The target was large ribosomal subunit protein bL21 from Bacteroidota.

Target sequence: MFAIVELGGKQFKITEGKKLYIDRLNAELESILEVDKVYLIANDEGVKVGKPIVEGAKVTIKVLEHLKGPKVTVFKKKRRKGYRVKKGFRPYLTKVEVLNIKA

Starting nanobody, numbered sequentially along the chain: QVQLVESGGGLVQAGGSLRLSCAASGFNVRTVLSRWYRQAPGKEREWVAAITSGDGLTYYADSVKGRFTISRDNAKNTVYLQMNSLKPEDTAVYYCNVQKIYASSGEFNYWGQGTQVTVSA

Structure prediction before any mutation:
Amino acid sequence: MFAIVELGGKQFKITEGKKLYIDRLNAELESILEVDKVYLIANDEGVKVGKPIVEGAKVTIKVLEHLKGPKVTVFKKKRRKGYRVKKGFRPYLTKVEVLNIKA
Amino acid sequence: QVQLVESGGGLVQAGGSLRLSCAASGFNVRTVLSRWYRQAPGKEREWVAAITSGDGLTYYADSVKGRFTISRDNAKNTVYLQMNSLKPEDTAVYYCNVQKIYASSGEFNYWGQGTQVTVSA
Repeated sequence: MFAIVELGGKQFKITEGKKLYIDRLNAELESILEVDKVYLIANDEGVKVGKPIVEGAKVTIKVLEHLKGPKVTVFKKKRRKGYRVKKGFRPYLTKVEVLNIKA
Repeated sequence: QVQLVESGGGLVQAGGSLRLSCAASGFNVRTVLSRWYRQAPGKEREWVAAITSGDGLTYYADSVKGRFTISRDNAKNTVYLQMNSLKPEDTAVYYCNVQKIYASSGEFNYWGQGTQVTVSA
């Protein structure tokens, strides 16, 4: 089973037990949170696609850590110009664990 | 208006038991995530237990697993924390919290006033 969910304003493909880094949440460490912005759920029984969210679906997450991530450097192939490398930028992140996905 | 009132705290000897209650008004406890936190003097508030909205899945901090049980009585609109095999390190003010995060803006997040639990050696 996987789901497409919005966490911290961005979309992620998640599975139960997955740990991931998202944009900083305003939440206490070790907090349990429920999230209902579930856009898609896929399991052995099929796929539910939201309109725009899957009604009745929710995801339970645990806040593990707040951190400042490593420097972000963006390089494009030389065939594309005009994008920039942002030296010294370190995003504020929250590490979370997906505890449960409810369809 | 939303209100959470904790009760059931007190003084108990090590090895004893207490049951905390968190009576809610102004909303239905079935529709929210309910959590217990605790704060000992000079320490940061720490999460203890949670029970999810609707389906009632339960989660516990490692320090209390096997000793504490969170539960919910939807008819009484009340969340409970059964605390068994209490230790002096469980001494703290215990807080009830409810929270919801919806797809739209706005965060539902309320705290009770707390109830003191003191475990003597």

All structures and binding outcomes here were predicted by computation, and none was measured in an experiment.

The first variant was L33N/L57I/Y102S. Binder L33 in CDR1 had rested against target I32, L33 and E34, and L57 in CDR2 against target N100, while Y102 in CDR3 had no steady partner. Computed binding went down sharply, and no reliable complex emerged. A polar asparagine may have suited the greasy patch around target I32 poorly, though the three substitutions were not separated.

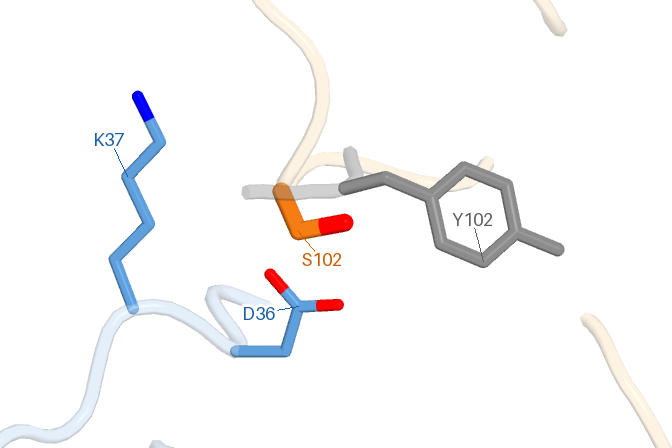
Y102S near target D36 and K37, with the variant laid onto the earlier pose, the old side chain gray, the new one orange and target residues blue. Each close-up shows one of several predicted models, with close polar atoms joined by dashes; the text goes by what most predictions agree on, which may be fewer bonds.

R35Y/A103N replaced a CDR1 arginine that hydrogen-bonded to the backbone of target I32 and a CDR3 alanine that grazed target K37. This variant came out far behind in the prediction, with its position on the target uncertain. A rigid aromatic ring may have fitted badly where the flexible arginine had lain.

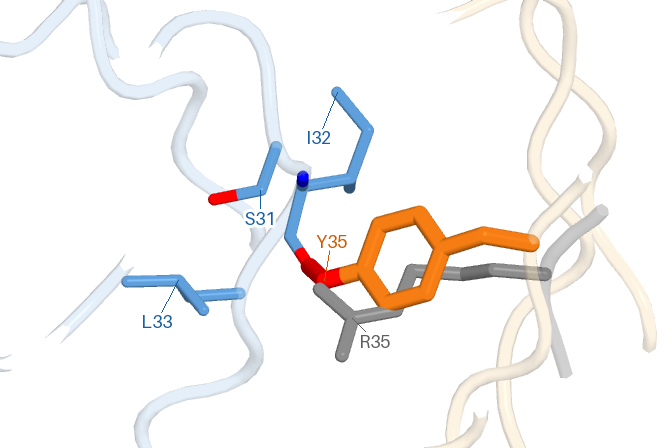
R35Y beside target S31, I32 and L33.

L33I/G54R/S105Y changed the leucine lying against target I32, L33 and E34, along with CDR2 and CDR3 residues that had no steady contact. Predicted affinity increased, and this became the parent sequence. Binder I33 stayed against target I32 and E34, while R54 lay along target K58 and hydrogen-bonded to the backbone of target G56. Y105 found no partner, and binder S53 lost a hydrogen bond to target K58. The new reach of arginine, where glycine had offered no side chain, was a plausible source of the gain.

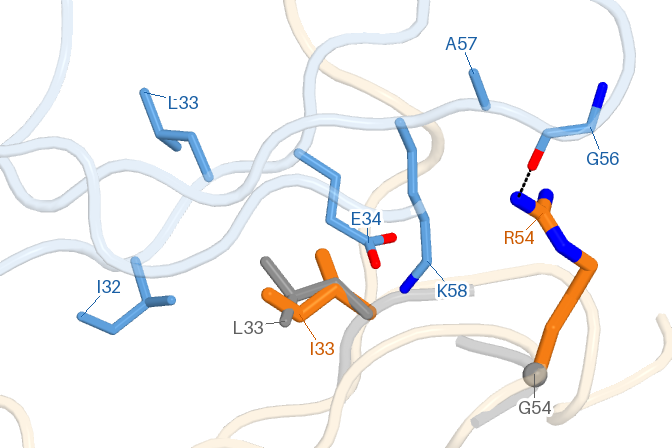
L33I and G54R with target I32, L33, E34, G56 and K58.

S53T/D55Y altered two CDR2 residues. Binder S53 had hydrogen-bonded to target E34 and, through its backbone, to both E34 and K58; D55 had formed a salt bridge with target K58 while sitting near the like-charged E34. The result was a large predicted loss, without a dependable pose. Tyrosine could not keep the salt bridge, and threonine's extra methyl may have crowded the serine site.

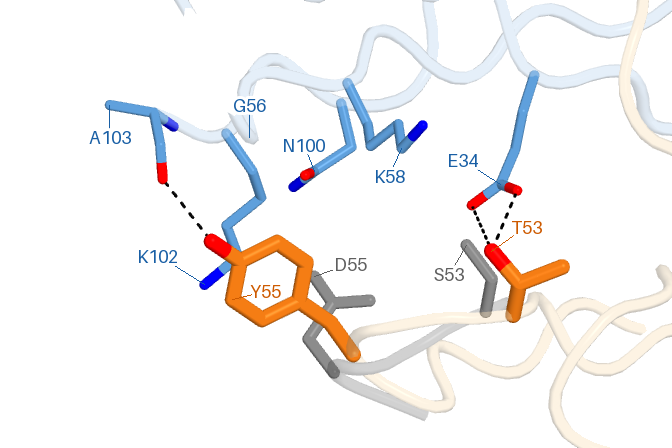
S53T and D55Y among target E34, G56, K58, N100 and K102.

In R35Y/L57R/S104Y, the outgoing residues had bonded to the backbone of target I32, leaned on target N100 and brushed target K37, respectively. Predicted affinity decreased steeply, and the binder could not be placed with confidence. This second loss involving R35Y added to the suspicion against the ring there, without isolating it.

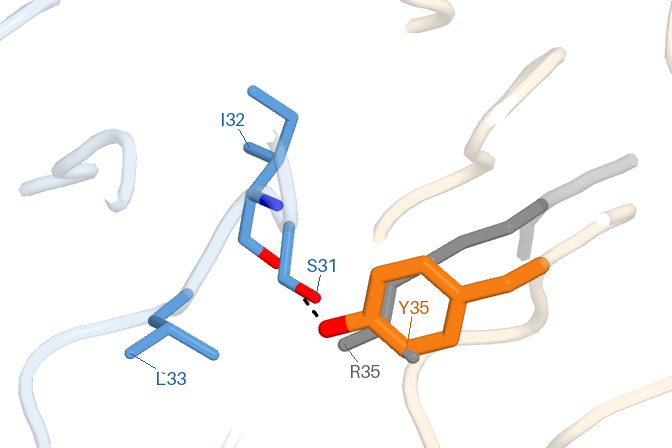
R35Y with target S31, I32 and L33.

L57R/A103S exchanged the leucine against target N100 and an alanine that had no steady contact in the parent sequence. The variant came out ahead in the prediction and was carried forward. R57 still lay against target N100, and S103 hydrogen-bonded to target D36. Binder S104 and Y105 now reached target I53, with Y105 also bonding to target E55. Binder Y37 lost a hydrogen bond to target S31, and D55 was no longer close to the like-charged target E34. The new hydroxyl may have helped anchor CDR3 by pairing with the aspartate.

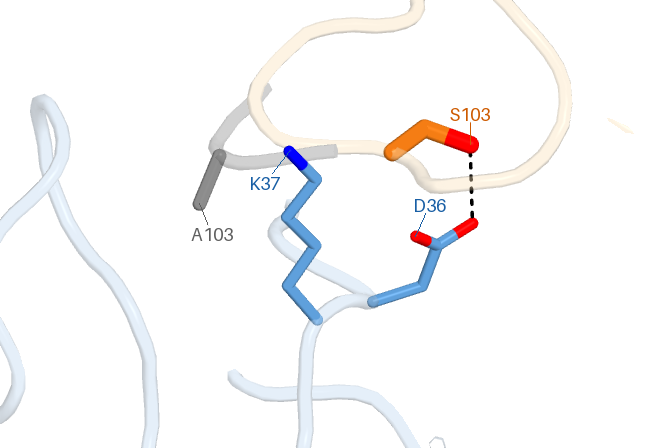
A103S near target D36 and K37, with the old binder laid onto the new pose.

R35N/Q99A/I101R came next. Binder R35 had bonded to the backbone of target I32, and in CDR3, Q99 had lightly touched target L33 and I101 had skimmed target L25, E34, V35 and D36. Computed binding fell a long way, leaving no trustworthy pose. The old contacts, mostly faint, did not explain so large a change.

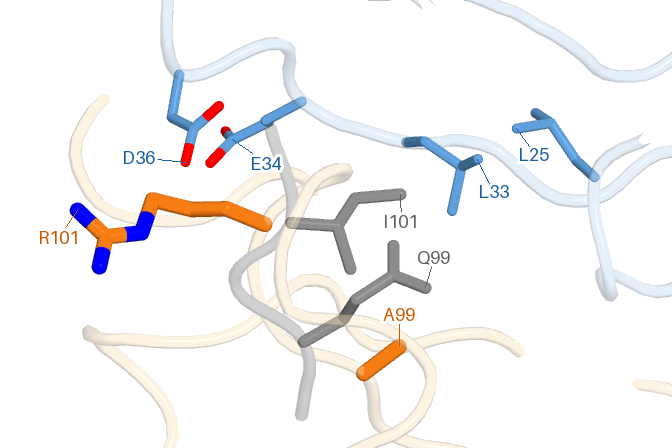
Q99A and I101R with target L25, L33, E34 and D36.

T31N/S53G/Y59F involved a CDR1 threonine just touching target K58, the serine bonded to target E34, and a CDR2 tyrosine covering target I32, T60 and L99. A large predicted loss followed, and the complex was poorly defined. Both S53G and Y59F removed a hydroxyl, but only the serine's had a hydrogen bond to the target, making it the likelier cost.

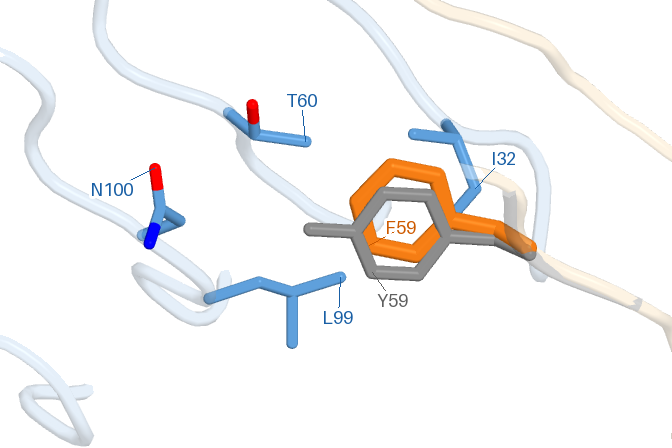
Y59F near target I32, T60, L99 and N100, with the variant laid onto the earlier pose.

Y59N/S103V replaced the same tyrosine, over target I32, T60 and L99, and the serine bonded to target D36. It finished far behind the parent sequence in the prediction, with no settled pose. Asparagine probably covered less of the hydrophobic patch, and valine had no hydroxyl to offer the aspartate.

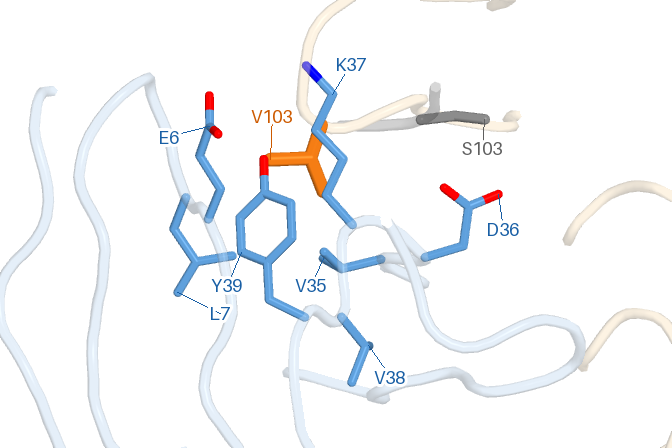
S103V near target L7, V35, D36 and K37, with the variant laid onto the earlier pose.

I33L/S103A/Y105S restored three starting residues. Binder I33 had contacted target I32, L33 and E34, S103 had bonded to target D36, and Y105 had lain against target D36 and I53 while bonding to E55. Computed binding went down. L33 kept the isoleucine's partners, but A103 only grazed target D36 and S105 made no steady contact. Binder Y102 also lost target L7, G8 and V35, although I101 gained contact with target E34. The loss therefore seemed to come from a looser CDR3 more than from position 33.

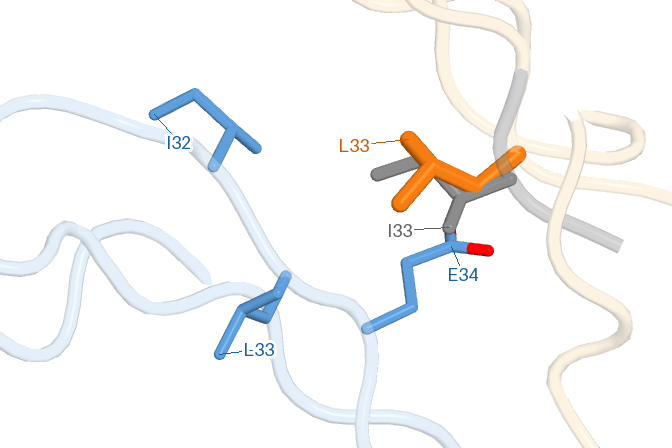
I33L against target I32, L33 and E34.

R35N/I101R again removed the arginine bonded to the backbone of target I32 and the isoleucine skimming target L25, E34, V35 and D36, this time keeping binder Q99. Predicted affinity decreased greatly, and no reliable pose was found. Q99A had thus not been needed for the earlier loss, but the shares of the other two remained unclear.

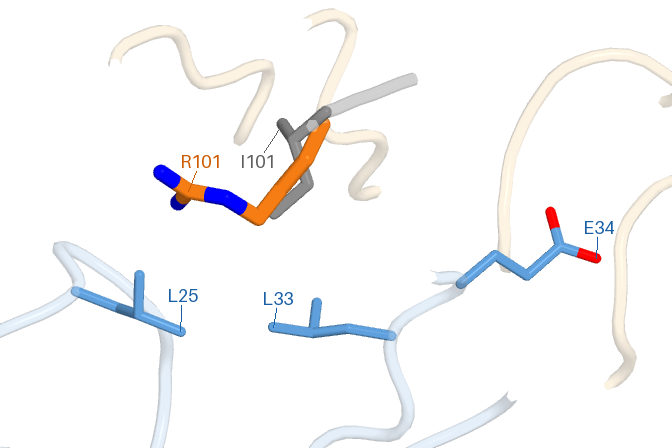
I101R with target L25, L33 and E34.

T31D/I101R paired the same substitution at the lightly engaged isoleucine with one at the threonine brushing target K58. This gave a predicted loss, though the complex stayed defined. D31 had no steady contact, while R101 formed a salt bridge with target D36. Binder Y37 and Y102 gained hydrogen bonds to target S31 and E34, respectively, but lost their contacts with target E28 and L7, and binder W47 lost target S31. The salt bridge apparently did not repay the disturbed packing.

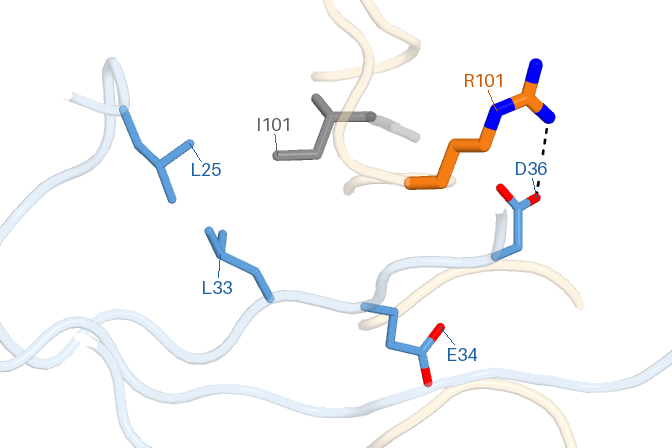
I101R among target L25, L33, E34 and D36.

D55F/R57K/S104T changed an aspartate that by now only grazed target K102, the arginine against target N100 and the serine against target I53. Computed binding dropped heavily, and the pose became uncertain. As with D55Y, an aromatic ring had displaced a negative charge near target lysines, a possible common cause.

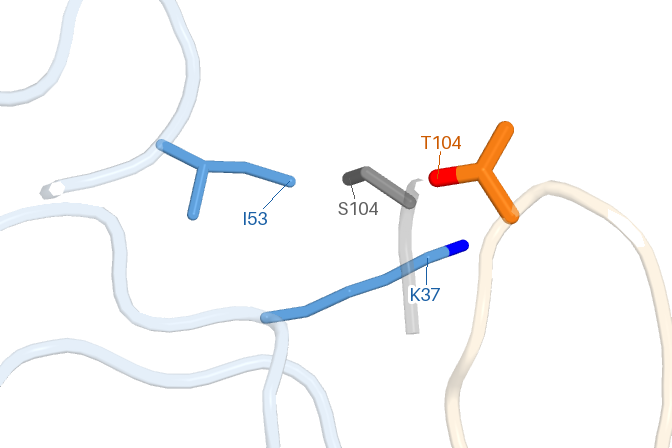
S104T beside target K37 and I53.

For T31V/T52I/S103G, the old contacts were light ones from binder T31 to target K58 and from T52 in CDR2 to target E34 and T60, plus the bond from S103 to target D36. The prediction put it far behind, with no convincing complex. Glycine gave up that bond and may have loosened CDR3, although either threonine substitution could have contributed.

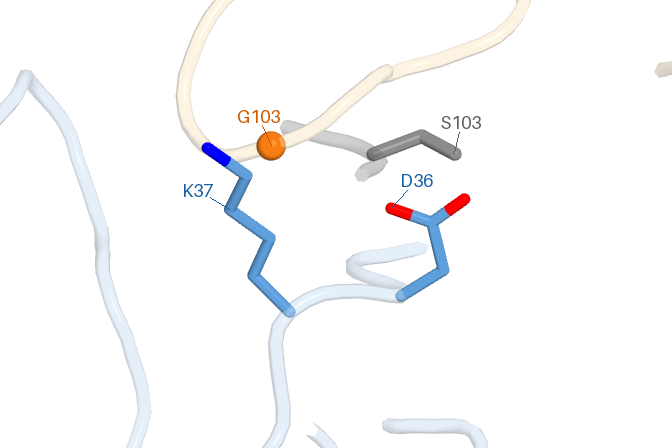
S103G near target D36 and K37.

Y59W/S104W placed tryptophans at the tyrosine covering target I32, T60 and L99 and the serine touching target I53. The predicted loss was large, and no pose could be trusted. The bigger ring may have overfilled the tyrosine's site, but the pair alone could not show which substitution was responsible.

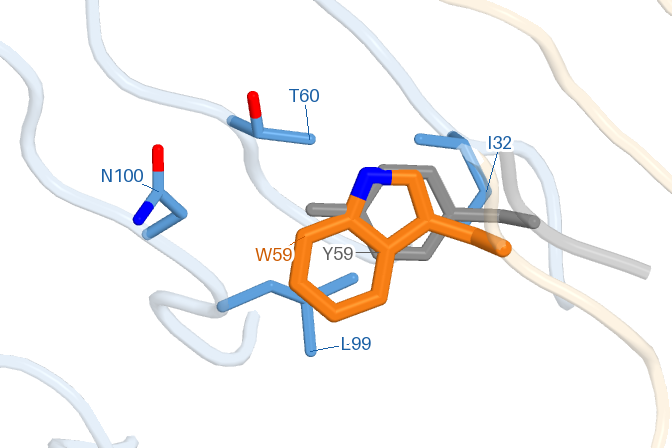
Y59W with target I32, T60, L99 and N100.

S53K/Y59G/S104F replaced the serine bonded to target E34, the tyrosine over target I32, T60 and L99, and the serine against target I53. Predicted affinity decreased sharply, again without a well-defined complex. Glycine removed the ring entirely, and lysine may have been too long to bond as binder S53 had.

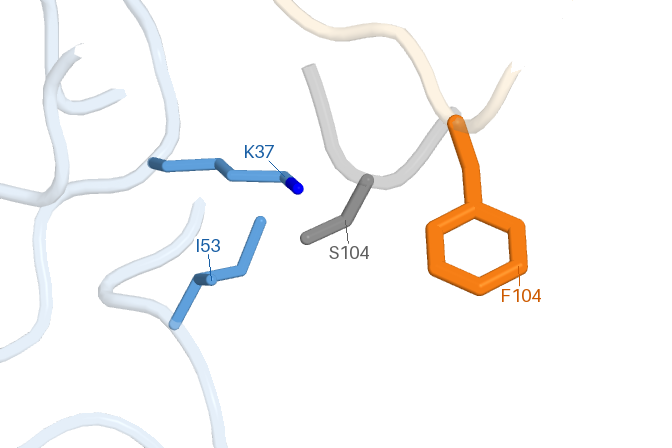
S104F near target K37 and I53, with the variant laid onto the earlier pose.

T31D/R35N/S104W changed the threonine grazing target K58, the arginine bonded to the backbone of target I32 and the serine against target I53. Computed binding went up, making this the new parent sequence. W104 spread across target K37, P52 and I53, and its backbone hydrogen-bonded to target D36. D31 had no steady contact and N35 only brushed target I32. Binder R57 gained a hydrogen bond to target T60 while nearing the like-charged K58. The broad indole was the likeliest source of the gain, though it was not isolated. In hindsight, the R35 hydrogen bond was dispensable here, and the earlier losses with these substitutions pointed toward their companions, I101R and Y59W.

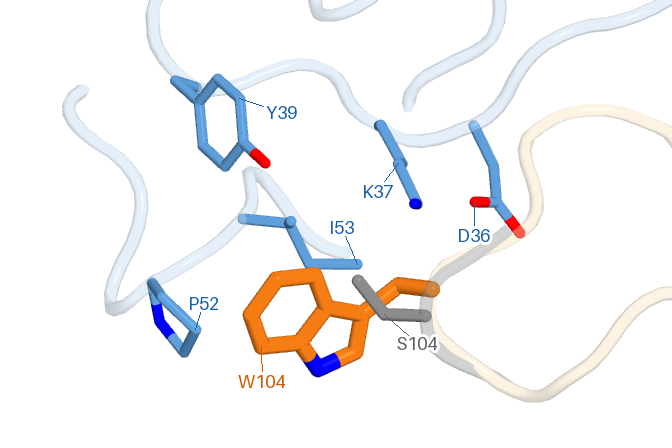
S104W with target D36, K37, Y39, P52 and I53.

This last variant was the best overall, with a confidently modelled interface and far higher predicted affinity than the start. It carried T31D/L33I/R35N/G54R/L57R/A103S/S104W/S105Y.

Final sequence: QVQLVESGGGLVQAGGSLRLSCAASGFNVRDVISNWYRQAPGKEREWVAAITSRDGRTYYADSVKGRFTISRDNAKNTVYLQMNSLKPEDTAVYYCNVQKIYSWYGEFNYWGQGTQVTVSA

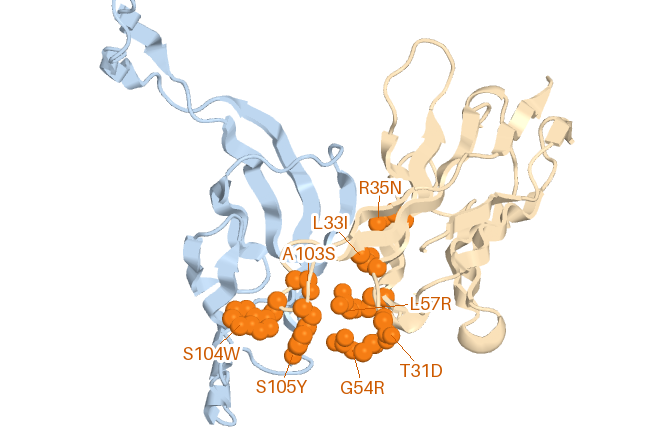
The whole final complex, with the target pale blue, the binder pale orange and side chains that differ from the start as orange spheres.

The predictions favored hydrophobic cover for target I32, supplied by binder I33, W47, A50 and Y59, with the tyrosine extending to target T60 and L99. In CDR2, they favored a small hydroxyl at 53 for target E34, an aspartate at 55 for target K58, and arginines at 54 and 57 reaching target G56, T60 and N100. Framework Y37 and R45 met target E28, the arginine through a salt bridge. In CDR3, they favored isoleucine at 101 against target L33, serine at 103 for target D36, and aromatic rings at 102, 104 and 105: Y102 on target L7, G8, L25 and V35, W104 on K37, P52 and I53, and Y105 on I53 and E55.

Every variant that replaced binder S53, D55, Y59, I101 or S103 came out behind in the prediction, as did those with asparagine at 33 or tyrosine at 35. These substitutions always came with others, so each is a caution more than a rule. Overall, the predictions favored keeping the hydrophobic core and short polar bonds intact while extending loop side chains onto nearby target surface.